# Reading an antibody interface on a YbaK-type domain, replacement by replacement

## The starting design and how it sits

The target is a YbaK/aminoacyl-tRNA synthetase-associated domain-containing protein from Pseudomonadota, and the sequence shown may be one domain of it. The binder is an antibody Fv, a paired VH and VL. All structures here are computer predictions, and each binding effect is inferred from how good the predicted interface looks, not from an experiment.

Target: MAADVFDQLVALLNDAKAKFRVIEHEAEGRSEAISAIRGNRPDQAAKAMVLDVRGGGAGKRHVLAILPGNRKLDFTAVANLFEARKCGFASPDTAQELTGCVMGSVPPFSLNPALAIVVEEDLLGNDTLFFNAGRLDRSMELDTKDWLAVARPRIAKIAA

Starting design, VH and VL: VH: EVQLVESGGGLMRPGGSLKLSCAASGFTFSSYDMSWVRQTPEKRLEWVAYIFGGVSLKYYADTEKGRFTISRDNAKNTLYLQLSSLKIEDTAMYYCVRLLGTWDFSRYWGQGTSVTVSS VL: DIKMTQSPSSMYASLGERVTFTCKASQDVSFFVSWFQQRPGKSPKTLIYRAQMLSDGVPSRFSGSGSGQDYSLTISSLEYEDMGVYFCLQEFGFGYTFGGGTKLELK

The two are predicted to dock like this:
């Protein structure tokens, strides 16, 4: 990474003229705890999880899955979406390599062309989304329509 | 087999209106984003408009804002582009394009429908 | 607007040669770049998306690379069917702009 992920996100969102604000806070990466610190509902949090997807016609690839902070991933649904046999979490080392972020700070954006991004459709019922923005002590509130325009995710049912 | 068939093009005078259609088949239309792209007589490609599959959002190129309207009818598997206040500069081949988020923004292009604007 | 500059407007190559097309963006567009092929008389066809990802059904002799402002498309061994015009597109946000194209002609 030539620049800090947080700095890249700010530049990306400003260039897109997105409606967002930066929230500074004490370092926290756990979904429930950070929602309390930011003062958002858990279902407004965009939880980002790096997955291994492999087998079948899919080969081996990685996916960034985005879902409400209070929901759990349906691994079978993700595997089916990619016509794969298996889906599981990527290792922390692999996730950090792919995203440039420490665990808990991964934003709901793919800044890596090899990392496909998919979002749980229920997250899109929120007017704005909250997430850690590449740092454990920085978050953003971002207009959901602007997030869709910039992140360009595939929309699916991936939450249990 | 995926098919995108555009229609509704023709010869128009400046200030006129047309509605272009794109009939889609061979895939679950409502699951895909759609776009219109045009190719000028000089062979330049220009993006016109984008509409999401999963949500009710639309985006337009700055030069077409306010004159064109993109829409879709998921029950009829049809994408539309309403062209209004036509200018000579809108002369082009108009292509319907199927997109799939960050996987493939321009995976499949239709055959095009021709719009000519002249006095 | 983000300008995409493709140069030259025409290239000549022999069958079996390695061919590289280039595009320069007027600003950093991350990796939001796609490449298209337009054969004579046909609609455009997507080859590469997100700078380096091969679209379904595209032969493995095609590859993409680049980051920031500089992007390229390579054909490892030119085949007759590869003749046509090649366009790049930046998709940073929703400010989509195409390059002017590079025509590939047989030597």
């Amino acid at each position: 990474m030539a620049a800090d992920v947080f700095d890249q996100l700010v530049a990306l969102l400003n260039d897109a003229k997105a409606k967002f604000r930066v929230i500074e806070h004490e370092a926290e990466g756990r979904s429930e705890a950070i929602s309390a610190i930011r003062g958002n509902r858990p279902d407004q949090a965009a939880k980002a999880m790096v997955l291994d997807v492999r087998g079948g016609g899919a080969g081996k690839r990685h996916v960034l899955a985005i879902l409400p902070g209070n929901r759990k991933l349906d691994f079978t649904a993700v595997a089916n979406l990619f016509e794969a046999r298996k889906c599981g979490f990527a290792s922390p080392d692999t996730a950090q390599e792919l995203t440039g972020c420490v665990m808990g700070s991964v934003p709901p954006f793919s800044l890596n062309p090899a990392l496909a991004i998919v979002v749980e459709e229920d997250l899109l019922g929120n007017d704005t989304l909250f997430f850690n923005a590449g740092r454990l002590d920085r978050s953003m509130e971002l207009d959901t329509k602007d997030w869709l325009a910039v992140a360009r995710p595939r929309i699916a049912k991936i939450a249990a | 087999e995926v098919q995108l068939v555009e229609s509704g093009g023709g010869l128009m005078r400046p200030g006129g209106s047309l509605k272009l259609s794109c009939a889609a088949s061979g895939f679950t239309f409502s699951s895909y984003d759609m776009s219109w792209v045009r190719q000028t007589p000089e062979k330049r490609l220009e993006w016109v408009a984008y509409i999401f599959g999963g949500v009710s959002l639309k985006y337009y190129a700055d030069t077409e804002k306010g004159r064109f309207t993109i829409s879709r009818d998921n029950a009829k598997n049809t994408l539309y582009l309403q062209l209004s206040s036509l200018k000579i500069e809108d002369t082009a081949m108009y292509y319907c394009v199927r997109l799939l988020g960050t996987w493939d923004f321009s995976r499949y292009w239709g055959q095009g429908t021709s719009v000519t604007v002249s006095s | 607007d983000i300008k995409m500059t493709q140069s030259p407007s025409s290239m000549y190559a022999s069958l079996g040669e390695r061919v590289t097309f280039t595009c320069k963006a007027s600003q950093d567009v991350s990796f939001f770049v796609s490449w298209f092929q337009q054969r004579p008389g046909k609609s455009p066809k997507t080859l590469i998306y997100r700078a380096q990802m091969l679209s379904d059904g595209v032969p493995s002799r095609f590859s993409g690379s680049g980051s920031g402002q500089d992007y390229s498309l390579t054909i490892s061994s030119l085949e007759y069917e590869d003749m046509g015009v090649y366009f790049c597109l930046q998709e940073f946000g929703f400010g989509y702009t195409f390059g002017g194209g590079t025509k590939l002609e047989l030597k």

Numbering runs sequentially along each chain, not by an antibody scheme. Binder residues always carry the label VH or VL; the others belong to the target.

The Fv sits over a loop running from Ser110 to Ala116, a second stretch from Ala149 to Ile155, and the helices beside them. VL Arg50 hydrogen-bonds to Ser110 and to the backbone of Asn112 and Pro113, while VL Phe31, Gln52 and Met53 pack around Pro113. Target Arg152 is a busy centre: VH Tyr50 and VL Tyr96 both hydrogen-bond to it, and VH Thr102 pairs with it backbone to backbone. VL Phe92 lies on Leu12 and Asp15, and VH Trp103 covers Ala116.

Each design below starts from the working design, the best so far. Its replacements are carried forward only if they are predicted to improve binding.

## CDR-H2 and CDR-L1 beside the target's helices

The first design makes one replacement in CDR-H2, VH glycine 54 to valine. With no side chain to offer, VH Gly54 only grazes target Ile155. The change is predicted to improve binding, and valine joins the working design. VH Val54 now packs on both Glu121 and Ile155. A likely reason is that a small nonpolar side chain covers nonpolar Ile155, which glycine leaves largely exposed.

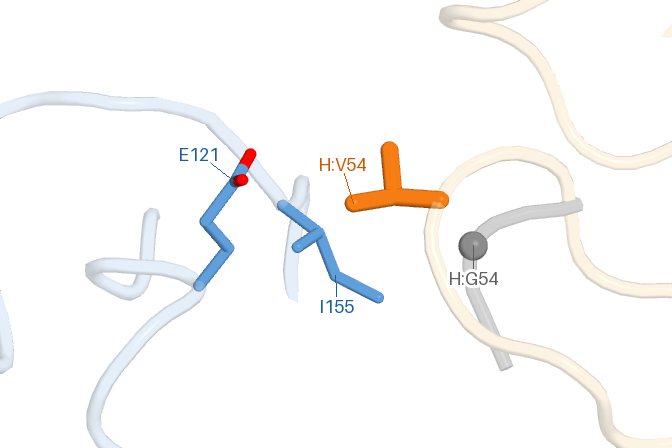
VH glycine 54 to valine, with the old residue in gray, the new one in orange and target residues Glu121 and Ile155 in blue. Each close-up shows one of several predicted models, with close polar atoms joined by dashes; a bond that most other predictions lack is treated as absent in the text.

The next replacement is in CDR-L1, VL serine 30 to histidine. VL Ser30 is short and makes only a marginal contact with target Leu12. Here the predicted gain in binding is large, and histidine is carried forward. VL His30 packs on Leu12 and Asp15 and hydrogen-bonds to Asp15, although VL Arg50 loses its hydrogen bond to the backbone of Pro113. The inference is that histidine suits this spot because its ring is big enough to cover Leu12 and polar enough to partner an acid.

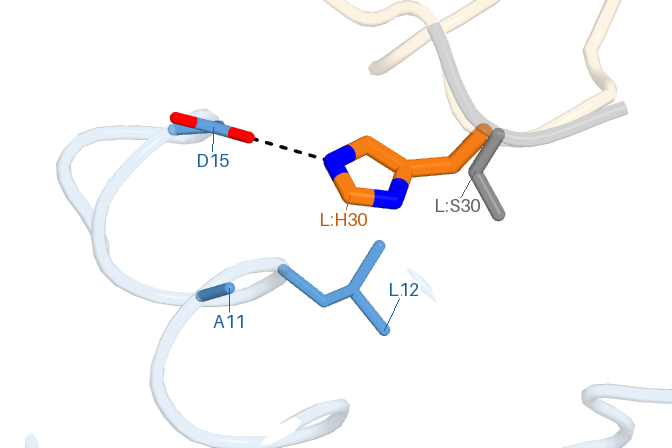
VL serine 30 to histidine, shown with target residues Ala11, Leu12 and Asp15.

## CDR-H3, CDR-L1 and CDR-L2 around Pro113 and Arg152

Two replacements come together in the following design: VH threonine 102 to alanine in CDR-H3, and VL phenylalanine 31 to glutamine in CDR-L1. In the working design VH Thr102 packs on target Arg152, and VL Phe31 packs on Pro113. The pair is predicted to improve binding, and both are kept. VH Ala102 still packs on Arg152 and pairs with it backbone to backbone; VL Gln31 still packs on Pro113. The contacts hardly explain the gain, and nothing here shows which replacement earns it.

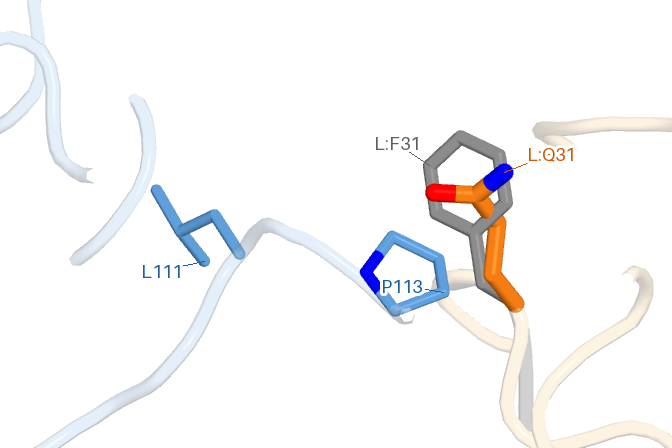
VL phenylalanine 31 to glutamine, shown with target residues Leu111 and Pro113.

Another pair follows, both in VL: phenylalanine 32 to tyrosine in CDR-L1 and glutamine 52 to glutamate in CDR-L2. VL Phe32 packs on target Arg152, and VL Gln52 on Pro113. Predicted binding stays about the same, so the working design does too. VL Tyr32 keeps the Arg152 contact and adds a side-chain hydrogen bond to the backbone of Val150, while VL Glu52 still packs on Pro113. Elsewhere, VH Phe52 gains packing on Leu148 and VH Phe105 on Phe82. One inference is that the new hydrogen bond merely replaces one the target already makes with water.

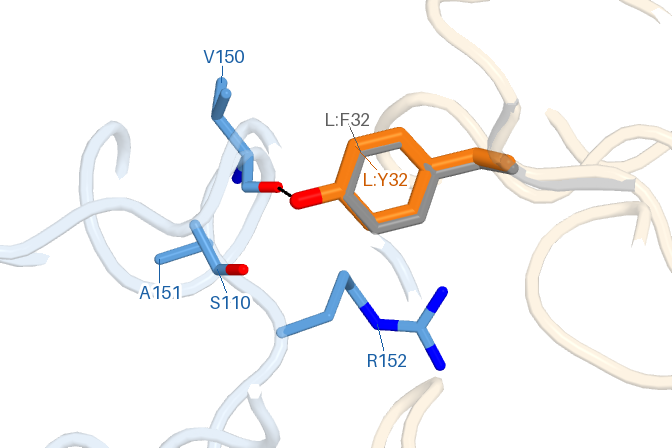
VL phenylalanine 32 to tyrosine, shown with target residues Ser110, Val150, Ala151 and Arg152.

VL phenylalanine 32 to tyrosine is then made alone, from the same packing on target Arg152. No real change in binding is predicted, and phenylalanine stays. Tyrosine forms the same hydrogen bond to the backbone of Val150 and keeps its place on Arg152. The bond therefore seems to add little in its own right, and either aromatic ring serves here.

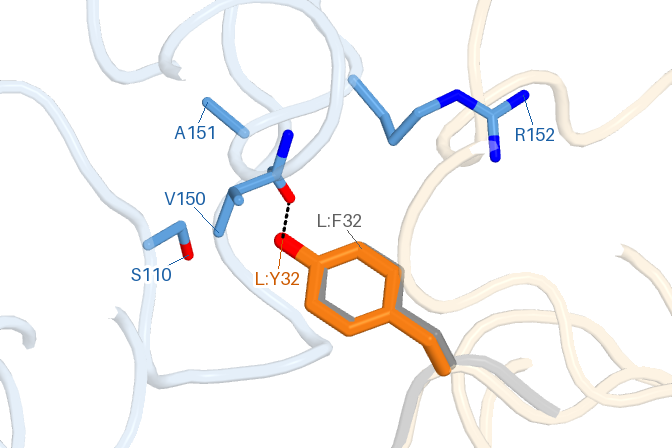
VL phenylalanine 32 to tyrosine as a single replacement, shown with target residues Ser110, Val150, Ala151 and Arg152.

The next design joins VH phenylalanine 105 to leucine, in CDR-H3, with VL aspartate 28 to valine, in CDR-L1. VH Phe105 packs on target Arg61, whereas VL Asp28 sits near Asp15, one negative charge close to another. Together they are predicted to leave binding much as it was, and neither is adopted. VH Leu105 now only brushes Arg61, VL Val28 only brushes Asp15, and VL Arg50 loses its hydrogen bond to the backbone of Ser110. Small gains and losses may cancel, but the pair can't show that.

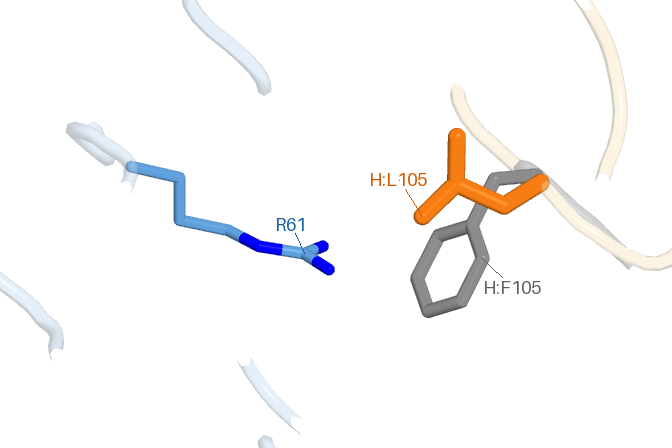
VH phenylalanine 105 to leucine, shown with target residue Arg61.

Two VL positions change next: histidine 30 to aspartate in CDR-L1 and arginine 50 to leucine in CDR-L2. VL His30 packs on target Leu12 and Asp15 and hydrogen-bonds to Asp15; VL Arg50 packs on Pro113 and hydrogen-bonds to the backbone of Ser110. This design is predicted to impair binding severely, and the working design stands. The whole binder shifts. VL Asp30 now packs on Leu111, and VL Leu50 keeps Pro113 but has no hydrogen bond to offer. VH Trp103 loses its hydrogen bonds to the backbone of Ala151 and Arg152, and new CDR-H2 contacts with Arg152, Leu148 and Ile155 do not make up for it. Repulsion between VL Asp30 and Asp15 is a plausible cause, but the loss of VL Arg50 could matter as much.

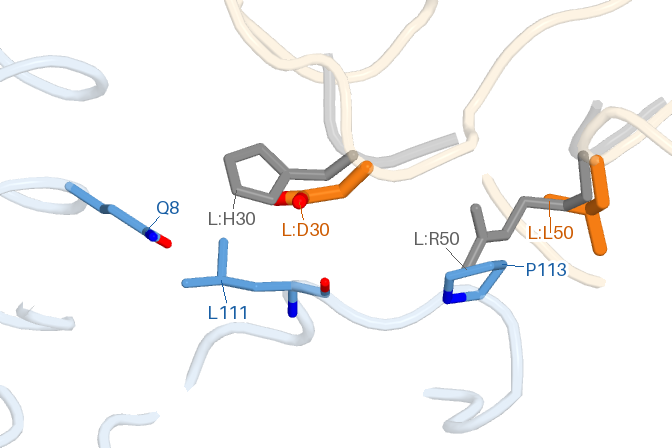
VL histidine 30 to aspartate and arginine 50 to leucine, with the old binder laid onto the new pose and target residues Gln8, Leu111 and Pro113 drawn.

## CDR-L3 and CDR-H2 near Arg152

In CDR-L3, VL glutamate 91 to alanine is a single replacement. VL Glu91 makes a salt bridge with target Arg152, and its backbone hydrogen-bonds to the same residue. Alanine is predicted to impair binding, so glutamate remains. The backbone hydrogen bond survives, but the salt bridge is gone, and VH Trp103 loses packing on Pro113 and Leu115. The likeliest reason is the simplest: Arg152 loses its opposite charge.

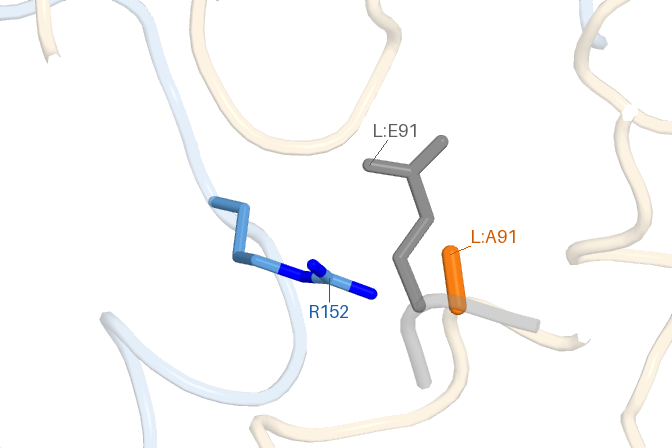
VL glutamate 91 to alanine, shown with target residue Arg152.

CDR-H2 then takes two replacements, VH tyrosine 50 to glutamate and VH valine 54 to histidine. In the working design VH Tyr50 scarcely meets target Arg152, while VH Val54 packs on Glu121 and Ile155. The result is predicted to impair binding severely, and both are dropped. Yet there are new contacts: VH Glu50 forms a salt bridge with Arg152, and VH His54 hydrogen-bonds to the backbone of Ile155 and packs on Ile155 and Ala156. The binder shifts, however, and VH Ala102 loses both its backbone pairing with Arg152 and its packing there. The inference is that the new polar contacts cost more than they return; which replacement drives the shift is unknown.

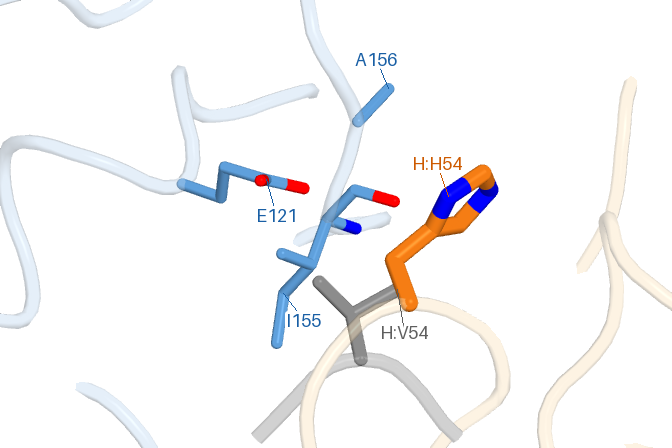
VH valine 54 to histidine, shown with target residues Glu121, Ile155 and Ala156.

## CDR-L2 and CDR-H3 along the 110–113 loop

VL glutamine 52 to glutamate, seen earlier as half of a pair, is now made alone. VL Gln52 packs on target Pro113. Predicted binding barely moves, and glutamine is retained. Glutamate packs on Pro113 in the same way. The two side chains are nearly the same size, and the added charge finds no partner among the contacts, which probably explains the flat result.

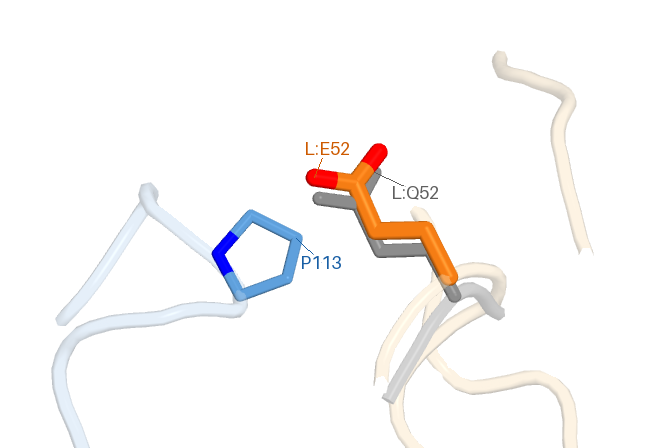
VL glutamine 52 to glutamate, shown with target residue Pro113.

The following design combines VH alanine 102 to lysine, in CDR-H3, with VL arginine 50 to leucine, in CDR-L2. VH Ala102 packs on target Arg152 and pairs with its backbone; VL Arg50 hydrogen-bonds to the backbone of Ser110 and packs on Pro113. Binding is predicted to be severely impaired, and the working design is unchanged. VH Lys102 keeps the backbone pairing and adds side-chain hydrogen bonds to the backbone of Ala149 and Val150, but it places a positive charge near Arg152. VL Leu50 keeps only Pro113, and VL Phe32 loses Arg152. Like-charge repulsion probably contributes, though the share due to losing VL Arg50 can't be separated.

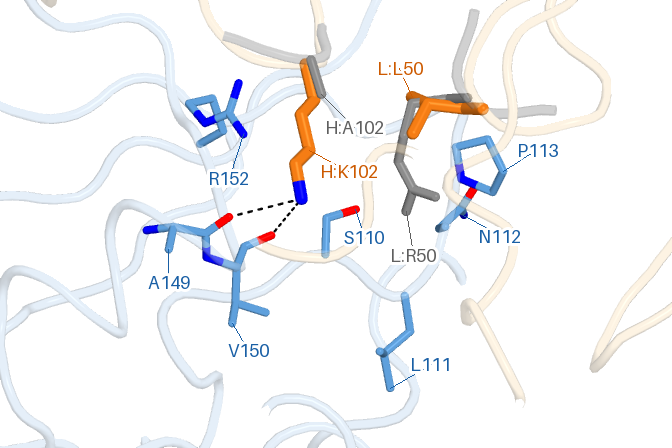
VH alanine 102 to lysine and VL arginine 50 to leucine, shown with target residues Ser110, Leu111, Asn112, Pro113, Ala149, Val150 and Arg152.

At VL position 52, glutamine to arginine is tried from the same packing on target Pro113. This too is predicted to leave binding about level, and glutamine stays. VL Arg52 still packs on Pro113 and gains a hydrogen bond to Asn112. Since neutral, negative and positive side chains all come out alike, contact with Pro113 seems to matter more here than charge.

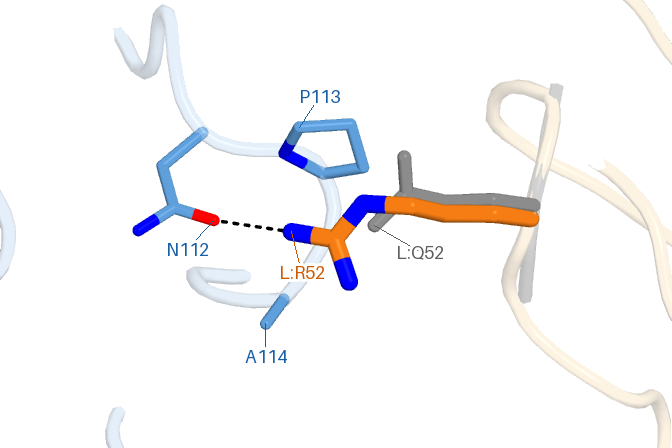
VL glutamine 52 to arginine, shown with target residues Asn112, Pro113 and Ala114.

## CDR-L3 beside Ala149 and CDR-H3 beside Arg61

VL glycine 93 to arginine puts a long, charged side chain into CDR-L3. VL Gly93 pairs backbone to backbone with target Ala149. Predicted binding is about equal, and glycine is kept. The pairing with Ala149 disappears; in exchange, VL Arg93 hydrogen-bonds to the backbone of Asp15 and packs on Ala16, but comes close to Lys17, another positive charge. These gains and losses may roughly balance.

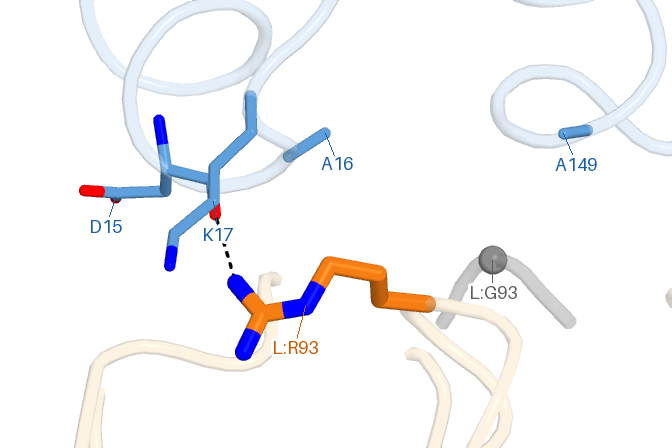
VL glycine 93 to arginine, shown with target residues Asp15, Ala16, Lys17 and Ala149.

One position along, VL phenylalanine 94 to tryptophan enlarges an aromatic ring that packs on target Ala149 and Arg152. The computed effect on binding is negligible, so phenylalanine remains. VL Trp94 still packs on Ala149 but loses Arg152. The extra size apparently brings no extra useful contact.

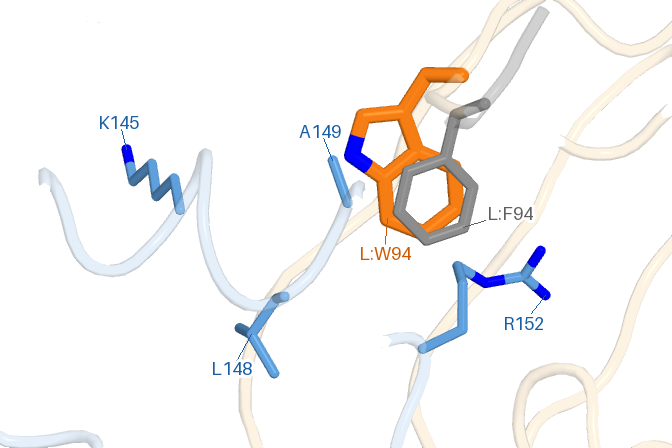
VL phenylalanine 94 to tryptophan, shown with target residues Lys145, Leu148, Ala149 and Arg152.

VH phenylalanine 105 to leucine, earlier paired with a VL change, is now made alone. VH Phe105 packs on target Arg61. Little or no difference in binding is predicted, and the working design keeps phenylalanine. Leucine has no lasting contact with the target, which suggests that the packing on Arg61 contributes little.

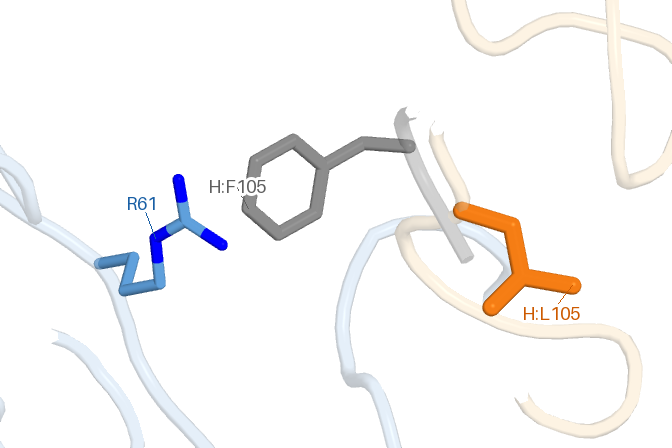
VH phenylalanine 105 to leucine as a single replacement, shown with target residue Arg61.

The best design overall is therefore the working design as it now stands: the start plus VH Val54, VH Ala102, VL His30 and VL Gln31. It is predicted to bind far better than the starting design.

Final design, VH and VL: VH: EVQLVESGGGLMRPGGSLKLSCAASGFTFSSYDMSWVRQTPEKRLEWVAYIFGVVSLKYYADTEKGRFTISRDNAKNTLYLQLSSLKIEDTAMYYCVRLLGAWDFSRYWGQGTSVTVSS VL: DIKMTQSPSSMYASLGERVTFTCKASQDVHQFVSWFQQRPGKSPKTLIYRAQMLSDGVPSRFSGSGSGQDYSLTISSLEYEDMGVYFCLQEFGFGYTFGGGTKLELK

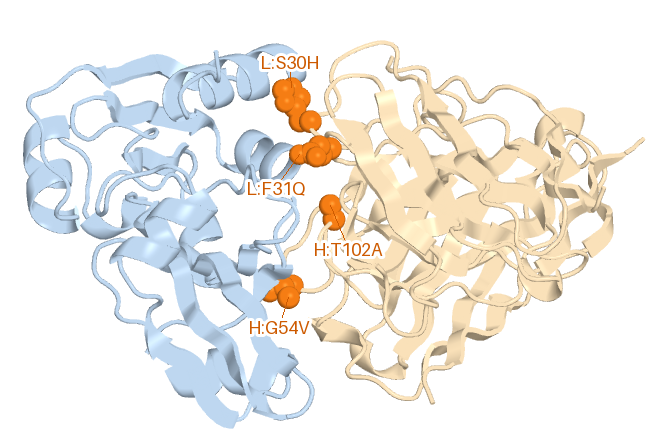
The whole final complex, with the target in pale blue, the binder in pale orange and the side chains that differ from the start as orange spheres.

## What this target wants from a binder

The predictions favor matching charge and polarity at two target residues, Asp15 and Arg152. Facing Asp15 and Leu12, VL position 30 wants a side chain that can both pack and hydrogen-bond: histidine is clearly preferred to serine. Aspartate is best avoided there, though it was tested only alongside the loss of VL Arg50.

Arg152 wants an acid at VL position 91, where alanine alone is enough to weaken predicted binding. At VH position 102, a small residue that leaves the backbone pairing intact fits well. Lysine there looks risky, with the caution that it too came with the loss of VL Arg50. That arginine is worth keeping for its hydrogen bond to the Ser110 backbone, but leucine was never tested there by itself.

At VH position 54, a small nonpolar side chain against Ile155 is favored over glycine. Histidine is doubtful, having been tried only together with VH Glu50. VL Gln31 is a reasonable choice beside Pro113, although its benefit can't be separated from that of VH Ala102.

Other positions look tolerant. VL 32 accepts phenylalanine or tyrosine, VL 52 accepts glutamine, glutamate or arginine, and VL 93, VL 94 and VH 105 each absorb the one change tried. VH Trp103 touches much of the 110–117 stretch in the final design, but it was never replaced, so its importance is only suggested.

The broader lesson is to avoid like charges beside Asp15 and Arg152, and not to count a new hydrogen bond or salt bridge as a gain until the rest of the interface is seen to stay in place.